A cysteine on a β-strand, flanked by an arginine and a valine, sits in the middle of the site examined here. The target is a methyltransferase family protein from Actinomycetes, possibly a single domain of it, and the binder is a helical minibinder of 90 residues. Every structure and binding outcome below is computed rather than measured.

Target sequence: MASPRLTAAVNALPLTAGMRVLEIGGAPGTAARLVARRIQPGGHILINDRSACGVALTERRCATDIADGVLSVRCVAAEDFVLEPGEQPYDLAFAVRVGALDGRHPDAGIRARNRLRAALAPGAPLYVDGTRTEP

Starting binder: GVEAEARRLARRFARVLGSPELWEIREKLFDPEVPVEERLRAARRLLRILKARLEWKKKNHPADYRLRRRLYRETIRDTRRFIRALRRAA

Computed backbone of the complex, before any changes:
Amino acid sequence: MASPRLTAAVNALPLTAGMRVLEIGGAPGTAARLVARRIQPGGHILINDRSACGVALTERRCATDIADGVLSVRCVAAEDFVLEPGEQPYDLAFAVRVGALDGRHPDAGIRARNRLRAALAPGAPLYVDGTRTEP
Amino acid sequence: GVEAEARRLARRFARVLGSPELWEIREKLFDPEVPVEERLRAARRLLRILKARLEWKKKNHPADYRLRRRLYRETIRDTRRFIRALRRAA
């Protein structure tokens, strides 16, 4: 069950069908499953998370969405994220309670935002804890 | 036979599947109504993608590589088995 904080963060996102969405630090996939529903048909959500344990848990909990091609997971920190060859940029990124993006780790935050700018389509927004910010 | 190898690959495929490109390939691989030649082309494309992704991850996302490498190697092996079965049926 999604907490009120996660639900509010997802409800703040301007989601439309067909979007490619990136969730930073999204293990174990609770918010991502809500997003996945709202971007169908044709949408896809990628979760990146630095925790291998978190990624494994996400794969178990989101197995159906992964098998259906609507959700994927990568074990990588935001500050190291790079689009894979042939991967299209993302239309929106969001994070909830991620230290690299919420001011707790300013140097990591700078690096993460640099990576996000390269991974996001021009003009694509970043939402941190439900509030739009610049990548 | 072909369909036994398809089922083996399908079980692994669900764990590596997570992008639109692989989803489209899945639709051709596991439908026995699709012509063998078309299934074979899809299986060869899958093999190229898996090998390329694994090498790219090794270089660019090493934590993800370490988590995924065994699954990818096993899936590559099962894809090769499926290709051999398809070639025998062609």

The cysteine is target C75. Its strand lies near a helix bearing V55 and E59 and a loop running through V82, E84 and P85. Each candidate makes replacements in the incumbent, the best binder so far, which at first is the starting design.

## Candidate 1: G18R, K57E

Binder G18, in a loop, hydrogen-bonds through its backbone to target H44 and S72. K57, in helix 3, forms a salt bridge with target E84 but lies near the like-charged R74. Swap in G18R and K57E, and the binder is predicted to bind much like the incumbent, which stays. R18 now pairs with E84 while crowding R74, and E57 faces the like charge of E84. The salt bridge has changed hands, so gains and losses may cancel.

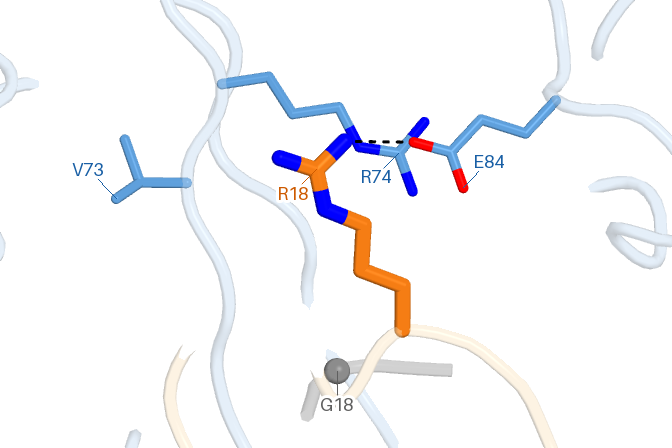
G18R near target V73, R74 and E84, with the old binder laid onto the new pose (old side chain gray, new orange, target residues blue). Throughout, dashed lines are the polar contacts of just the one model drawn; only those that persist from model to model count as bonds in the text.

## Candidate 2: L17M, L67K

Binder L17, in the same loop, grazes target I66, A67 and G69, while L67, in helix 4, rests against V55 and C75. Taken together, L17M and L67K appear to disfavor predicted binding strongly. M17 remains peripheral. K67 keeps V55 and gains a salt bridge to target E59, but loses C75. A charge is probably a poor substitute for leucine on this nonpolar patch, though L17M may contribute.

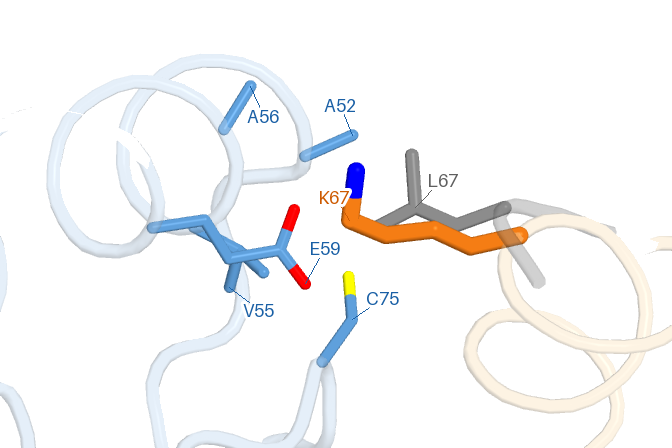
L67K with target A52, V55, A56, E59 and C75.

## Candidate 3: L17M, R68L

L17M is now paired with R68L. Binder R68, in helix 4, forms a salt bridge with target E59 and a hydrogen bond to the V73 backbone. The computed verdict is sharply reduced binding. The variant cannot be placed reliably on the target, so its contacts are unknown. A leucine side chain can make neither of the arginine's polar interactions, which is a plausible cause.

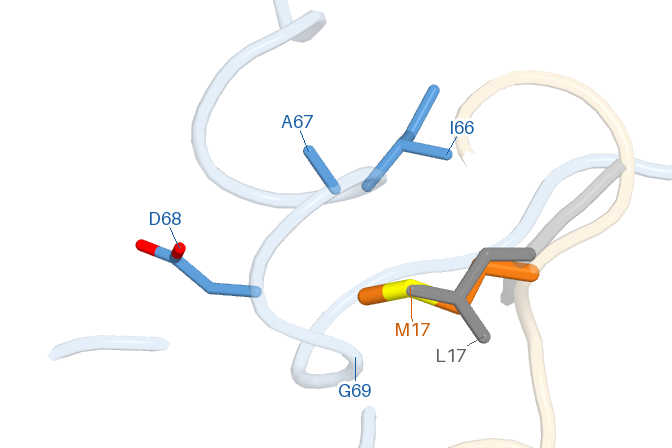
L17M near target I66, A67, D68 and G69, with the variant laid onto the earlier design's pose.

## Candidate 4: S19G, R68K

Binder loop residue S19 only brushes target H44, and R68 engages E59 and V73 as before. Of the incumbent and the S19G/R68K variant, the better predicted binder is the variant, and both replacements are carried forward. K68 keeps the V73 hydrogen bond without the E59 salt bridge, suggesting that the bridge is dispensable. Binder W23 gains target G42, and binder R53 trades its E84 salt bridge for packing there and a hydrogen bond to the P85 backbone. Glycine may let the loop settle differently, but neither replacement is isolated.

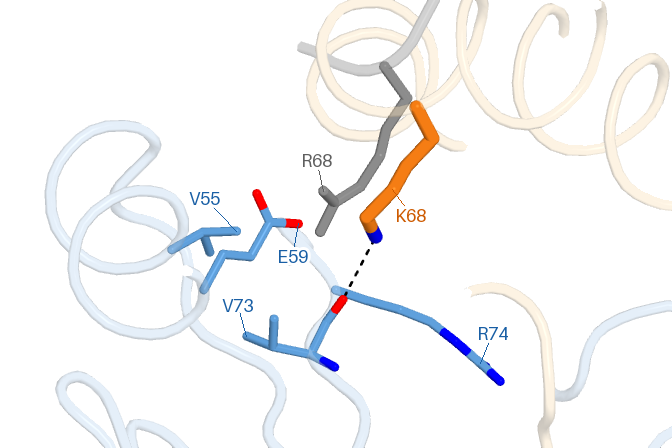
R68K with target V55, E59, V73 and R74.

## Candidate 5: L17P, A63F

Binder L17 now has no persistent partner, and A63, in helix 4, lies at the edge of target C75. Introduce L17P and A63F, and the binder ends up far weaker in the prediction. Both new residues touch the target only lightly, and binder W23 loses G42. These contacts explain little, although proline may distort the loop or phenylalanine may be too bulky.

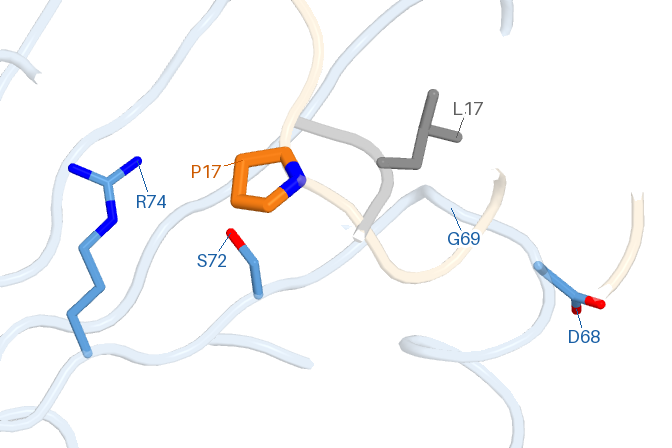
L17P with target D68, G69, S72 and R74.

## Candidate 6: R15K, D64S

Binder R15, in helix 1, skims target I66. D64, in helix 4, lies against R74 and C75 and hydrogen-bonds to the C75 backbone, with the like-charged E84 nearby. As a pair, R15K and D64S appear to weigh heavily against predicted binding. No dependable complex emerges. R15K is a conservative change at the margin, so suspicion falls on the serine, which is short and lacks the carboxylate.

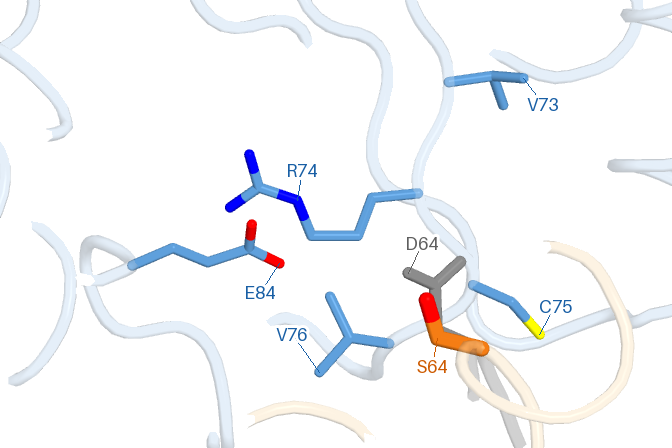
D64S with target V73, R74, C75, V76 and E84.

## Candidate 7: A14N, H61N

Binder A14, in helix 1, contacts target A67. H61, in the loop before helix 4, leans on V76 and hydrogen-bonds to the D80 backbone. The verdict on A14N with H61N is improved predicted binding, and this candidate becomes the incumbent. N14 hydrogen-bonds to the backbone of target A67 and extends over D68 and G69, while N61 bonds to the backbone of C75. Small amides suit exposed main chain, and either or both could account for the gain.

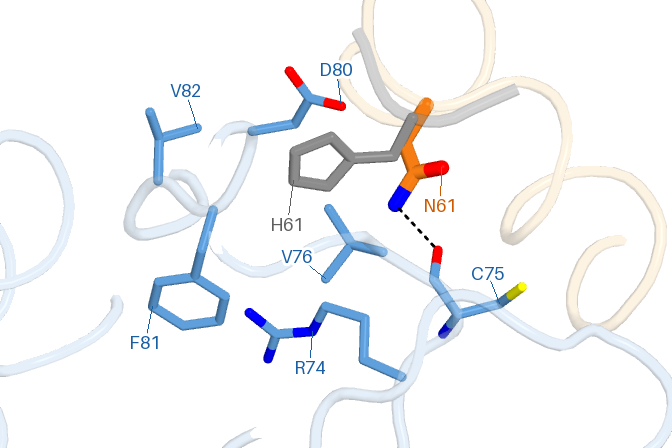
H61N with target R74, C75, V76, D80, F81 and V82.

## Candidate 8: L17A, E21L

Binder L17 still lacks a regular contact, and E21, in helix 2, sits on the fringe of target R20 and G86 to Q88. Between the incumbent and the L17A/E21L variant, the prediction prefers neither, so the incumbent stays. A17 and L21 are as loosely engaged as their predecessors. Neither original side chain seems to contribute much here.

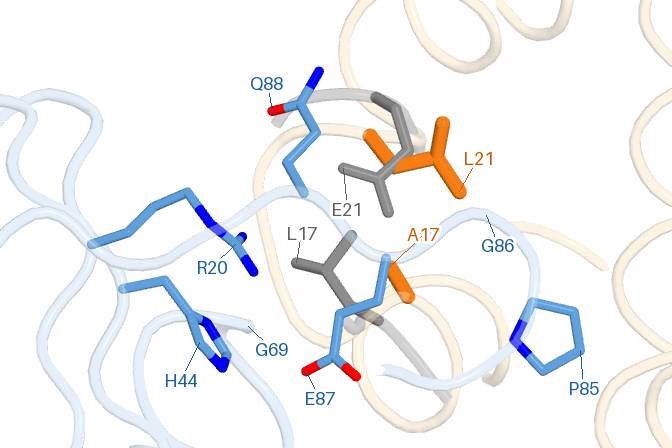
E21L and L17A with target R20, H44, G69 and P85 to Q88.

## Candidate 9: D64V, Y72L

Binder D64 holds target R74 and C75, while Y72, also in helix 4, just reaches E84. Swap in D64V and Y72L, and the modelled binder is much weaker. Its position on the target is uncertain. Valine cannot hydrogen-bond through its side chain and is unfavorable in helices. Together with candidate 6, this points to position 64, although losing the tyrosine could also disturb the fold.

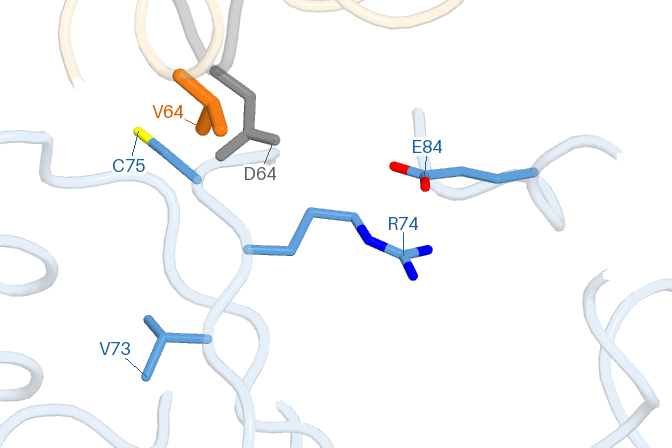
D64V with target V73, R74, C75 and E84.

## Candidate 10: N14H, K68S

Binder N14 and K68 hydrogen-bond to the target backbone at A67 and V73, respectively. In combination, N14H and K68S appear to disfavor computed binding markedly. H14 still covers target A67 to G69 but forms no hydrogen bond, and S68 makes no lasting contact. Serine is presumably too short to reach the strand, and either lost bond could matter.

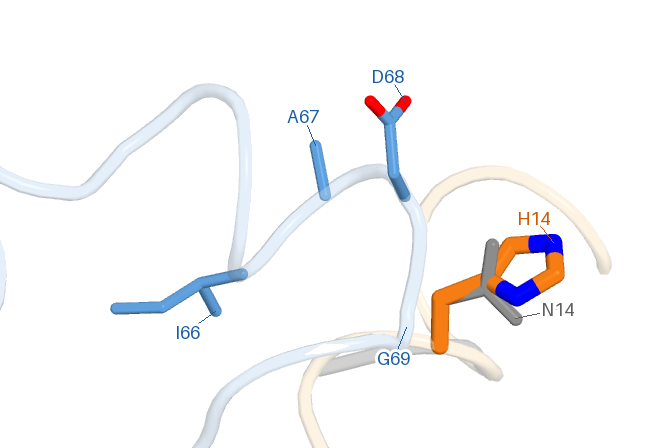
N14H with target I66, A67, D68 and G69.

## Candidate 11: R53E, L67E

Binder R53, in helix 3, lies along target E84 and P85 and bonds to the P85 backbone. L67 covers target A52, V55 and C75. The predicted verdict on R53E with L67E is greatly reduced binding. No trustworthy arrangement of the two chains is found. In the incumbent's pose, one glutamate would approach the acidic E84 and the other a nonpolar patch, so both are plausible liabilities.

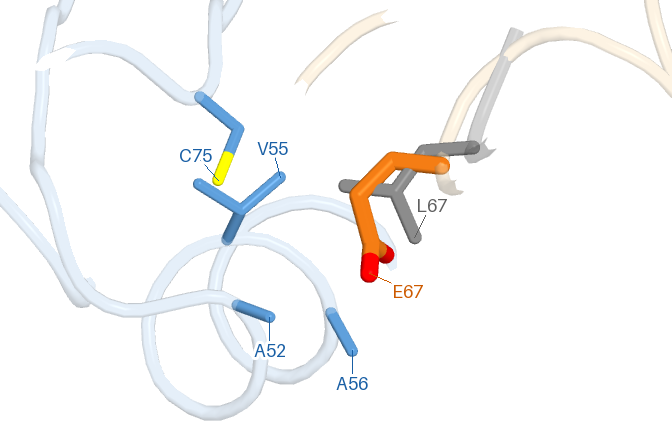
L67E with target A52, V55, A56 and C75.

## Candidate 12: R53Q, K68L

Binder R53 and K68 donate hydrogen bonds to the main chain of target P85 and V73. Of the incumbent and the R53Q/K68L variant, the incumbent is predicted to bind far better. Q53 only grazes P85, L68 only grazes E59, and binder L67 loses target A52. Both hydrogen bonds are gone, suggesting that long basic side chains reach acceptors that these substitutes do not.

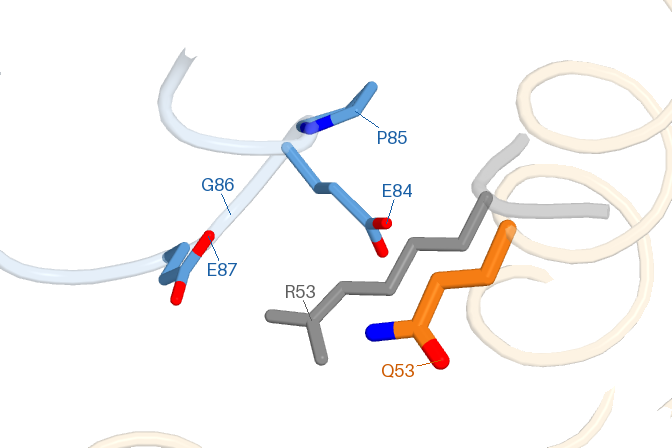
R53Q with target E84, P85, G86 and E87.

## Candidate 13: W56Y, K68E

Binder W56, in helix 3, lies across target V82, E84 and P85, and K68 bonds to V73. With W56Y and K68E in place, the binder is expected to be far weaker. Y56 keeps E84 and P85 but loses V82. E68 gives up the hydrogen bond and brings a negative charge near target E59. That reversal is the likelier cause, given the other results at position 68, so tyrosine cannot be judged separately.

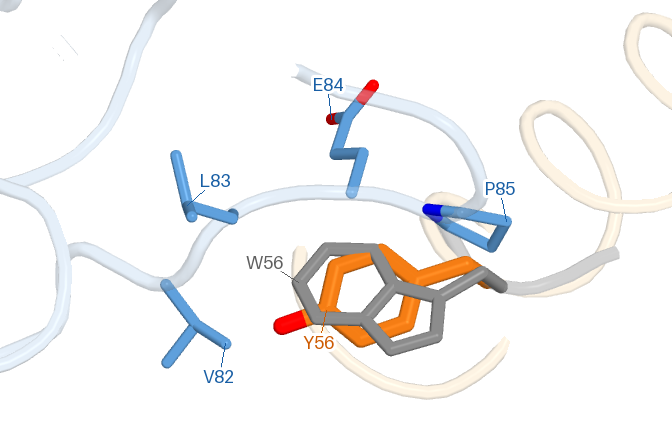
W56Y with target V82, L83, E84 and P85.

## Candidate 14: W56F, L67I

Binder W56 covers the target's V82 to P85 loop, and L67 the patch of A52, V55 and C75. Taken together, W56F and L67I appear to favor predicted binding, and both enter the incumbent. F56 and I67 keep the same partners, while binder P20 gains target Q88 and binder N61 gains V76. A smaller ring and a differently branched aliphatic side chain may let the surfaces sit closer while staying nonpolar.

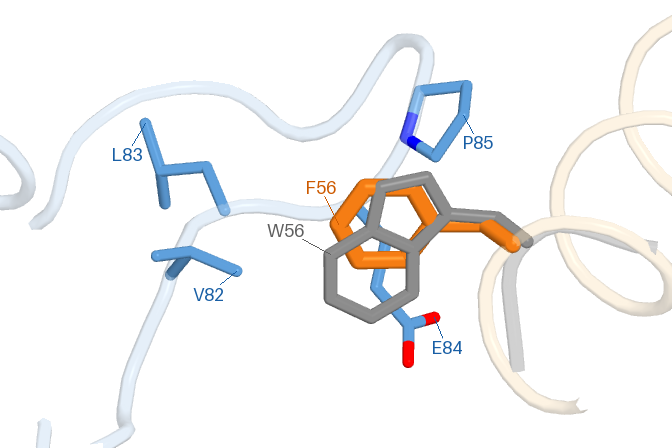
W56F with target V82, L83, E84 and P85.

## Candidate 15: E21F, F56W

Binder E21 skirts target G86 to Q88, and F56 sits against V82, E84 and P85. The verdict on E21F with F56W is reduced predicted binding. F21 meets Q88 and W56 retains the loop contacts. However, binder G18 loses a backbone hydrogen bond to target R20, binder A52 loses P85, and binder N61 loses V76. This agrees with the smaller ring fitting better at position 56, though F21 may share responsibility.

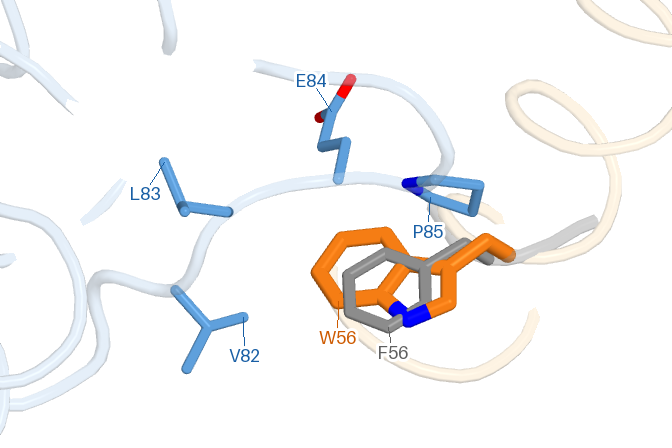
F56W with target V82, L83, E84 and P85.

## Candidate 16: L17H, K68L

In this incumbent, binder L17 touches target G69, and K68 keeps its bond to V73. Set against the L17H/K68L variant, the incumbent is by far the better modelled binder. H17 makes only glancing contact with target H44, as does L68 with E59. Leucine at position 68 has now accompanied a large drop with different partner replacements, which implicates the missing hydrogen bond.

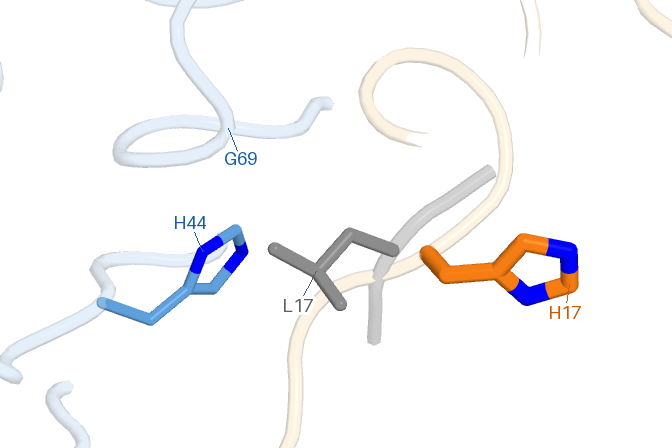
L17H with target H44 and G69.

## Candidate 17: A10G, D64E

Binder A10, in helix 1, has no consistent target contact, while D64 engages R74 and C75. Swap in A10G and D64E, and predicted binding is about level with the incumbent, which is retained. E64 reproduces the aspartate's contacts, including the C75 hydrogen bond, so the carboxylate seems to matter more than its exact reach. Elsewhere, gains such as a salt bridge from binder E21 to target R20 may offset losses at target Q88 and V76.

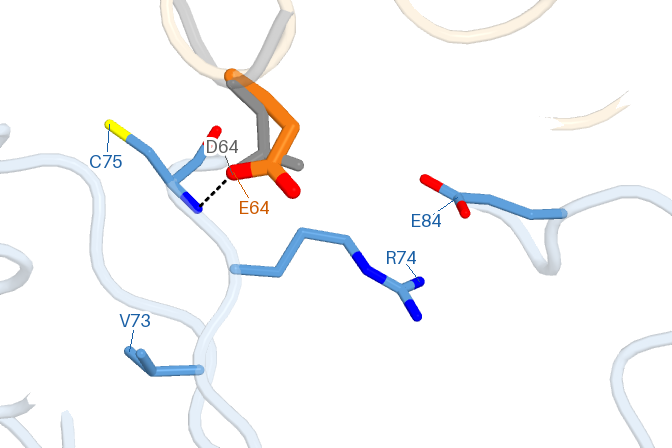
D64E with target V73, R74, C75 and E84.

## Candidate 18: P20G, D64E

Binder P20, in helix 2, rests on target R20 and Q88, and D64 again holds R74 and C75. Jointly, P20G and D64E appear neutral for predicted binding, leaving the incumbent in place. E64 once more preserves the strand contacts. G20 scarcely meets the target, but binder G19 gains a backbone hydrogen bond with target G69 as G18 loses its bond to R20. The loop seems able to rearrange at little cost.

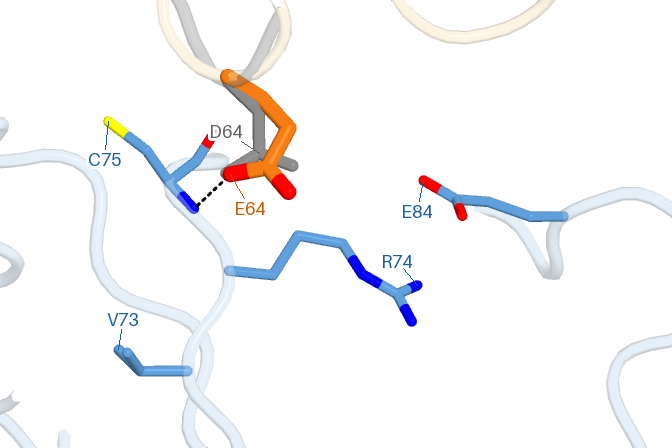
D64E, from the P20G variant, with target V73, R74, C75 and E84.

## The resulting design

The best design overall is candidate 14, carrying A14N, S19G, W56F, H61N, L67I and R68K. It is predicted to bind far better than the starting binder, with a confidently modelled interface.

Final binder: GVEAEARRLARRFNRVLGGPELWEIREKLFDPEVPVEERLRAARRLLRILKARLEFKKKNNPADYRIKRRLYRETIRDTRRFIRALRRAA

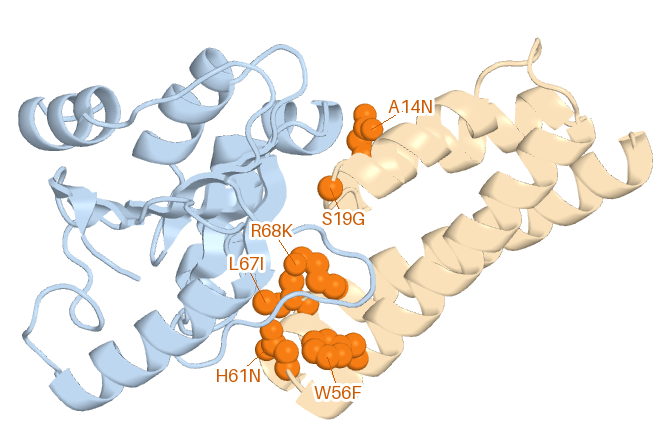
The final complex, with the target pale blue, the binder pale orange and side chains that differ from the start as orange spheres.

## What the target asks of a binder

The predictions favor hydrogen bonds to the target's exposed backbone, supported by compact nonpolar packing, although paired replacements leave individual contributions inferred. Along the V73 to C75 strand, they favor a long basic donor at binder position 68, an aspartate or glutamate at 64 and an asparagine at 61. Target A52, V55 and C75 suit isoleucine or leucine at binder 67. The V82 to P85 loop suits an aromatic at binder 56, with phenylalanine apparently preferred, and an arginine at 53. Asparagine at binder 14 adds a bond to the backbone of target A67.

Binder positions 10, 18, 20 and 57 tolerate the changes tried, and 21 accepts leucine. Position 17 accepts alanine, while its other replacements occur only in much weaker candidates. The predictions argue against a charge at 67, serine or valine at 64, glutamate or glutamine at 53, and a short, nonpolar or acidic side chain at 68. They give no support to trading backbone hydrogen bonds or nonpolar contact for a new salt bridge.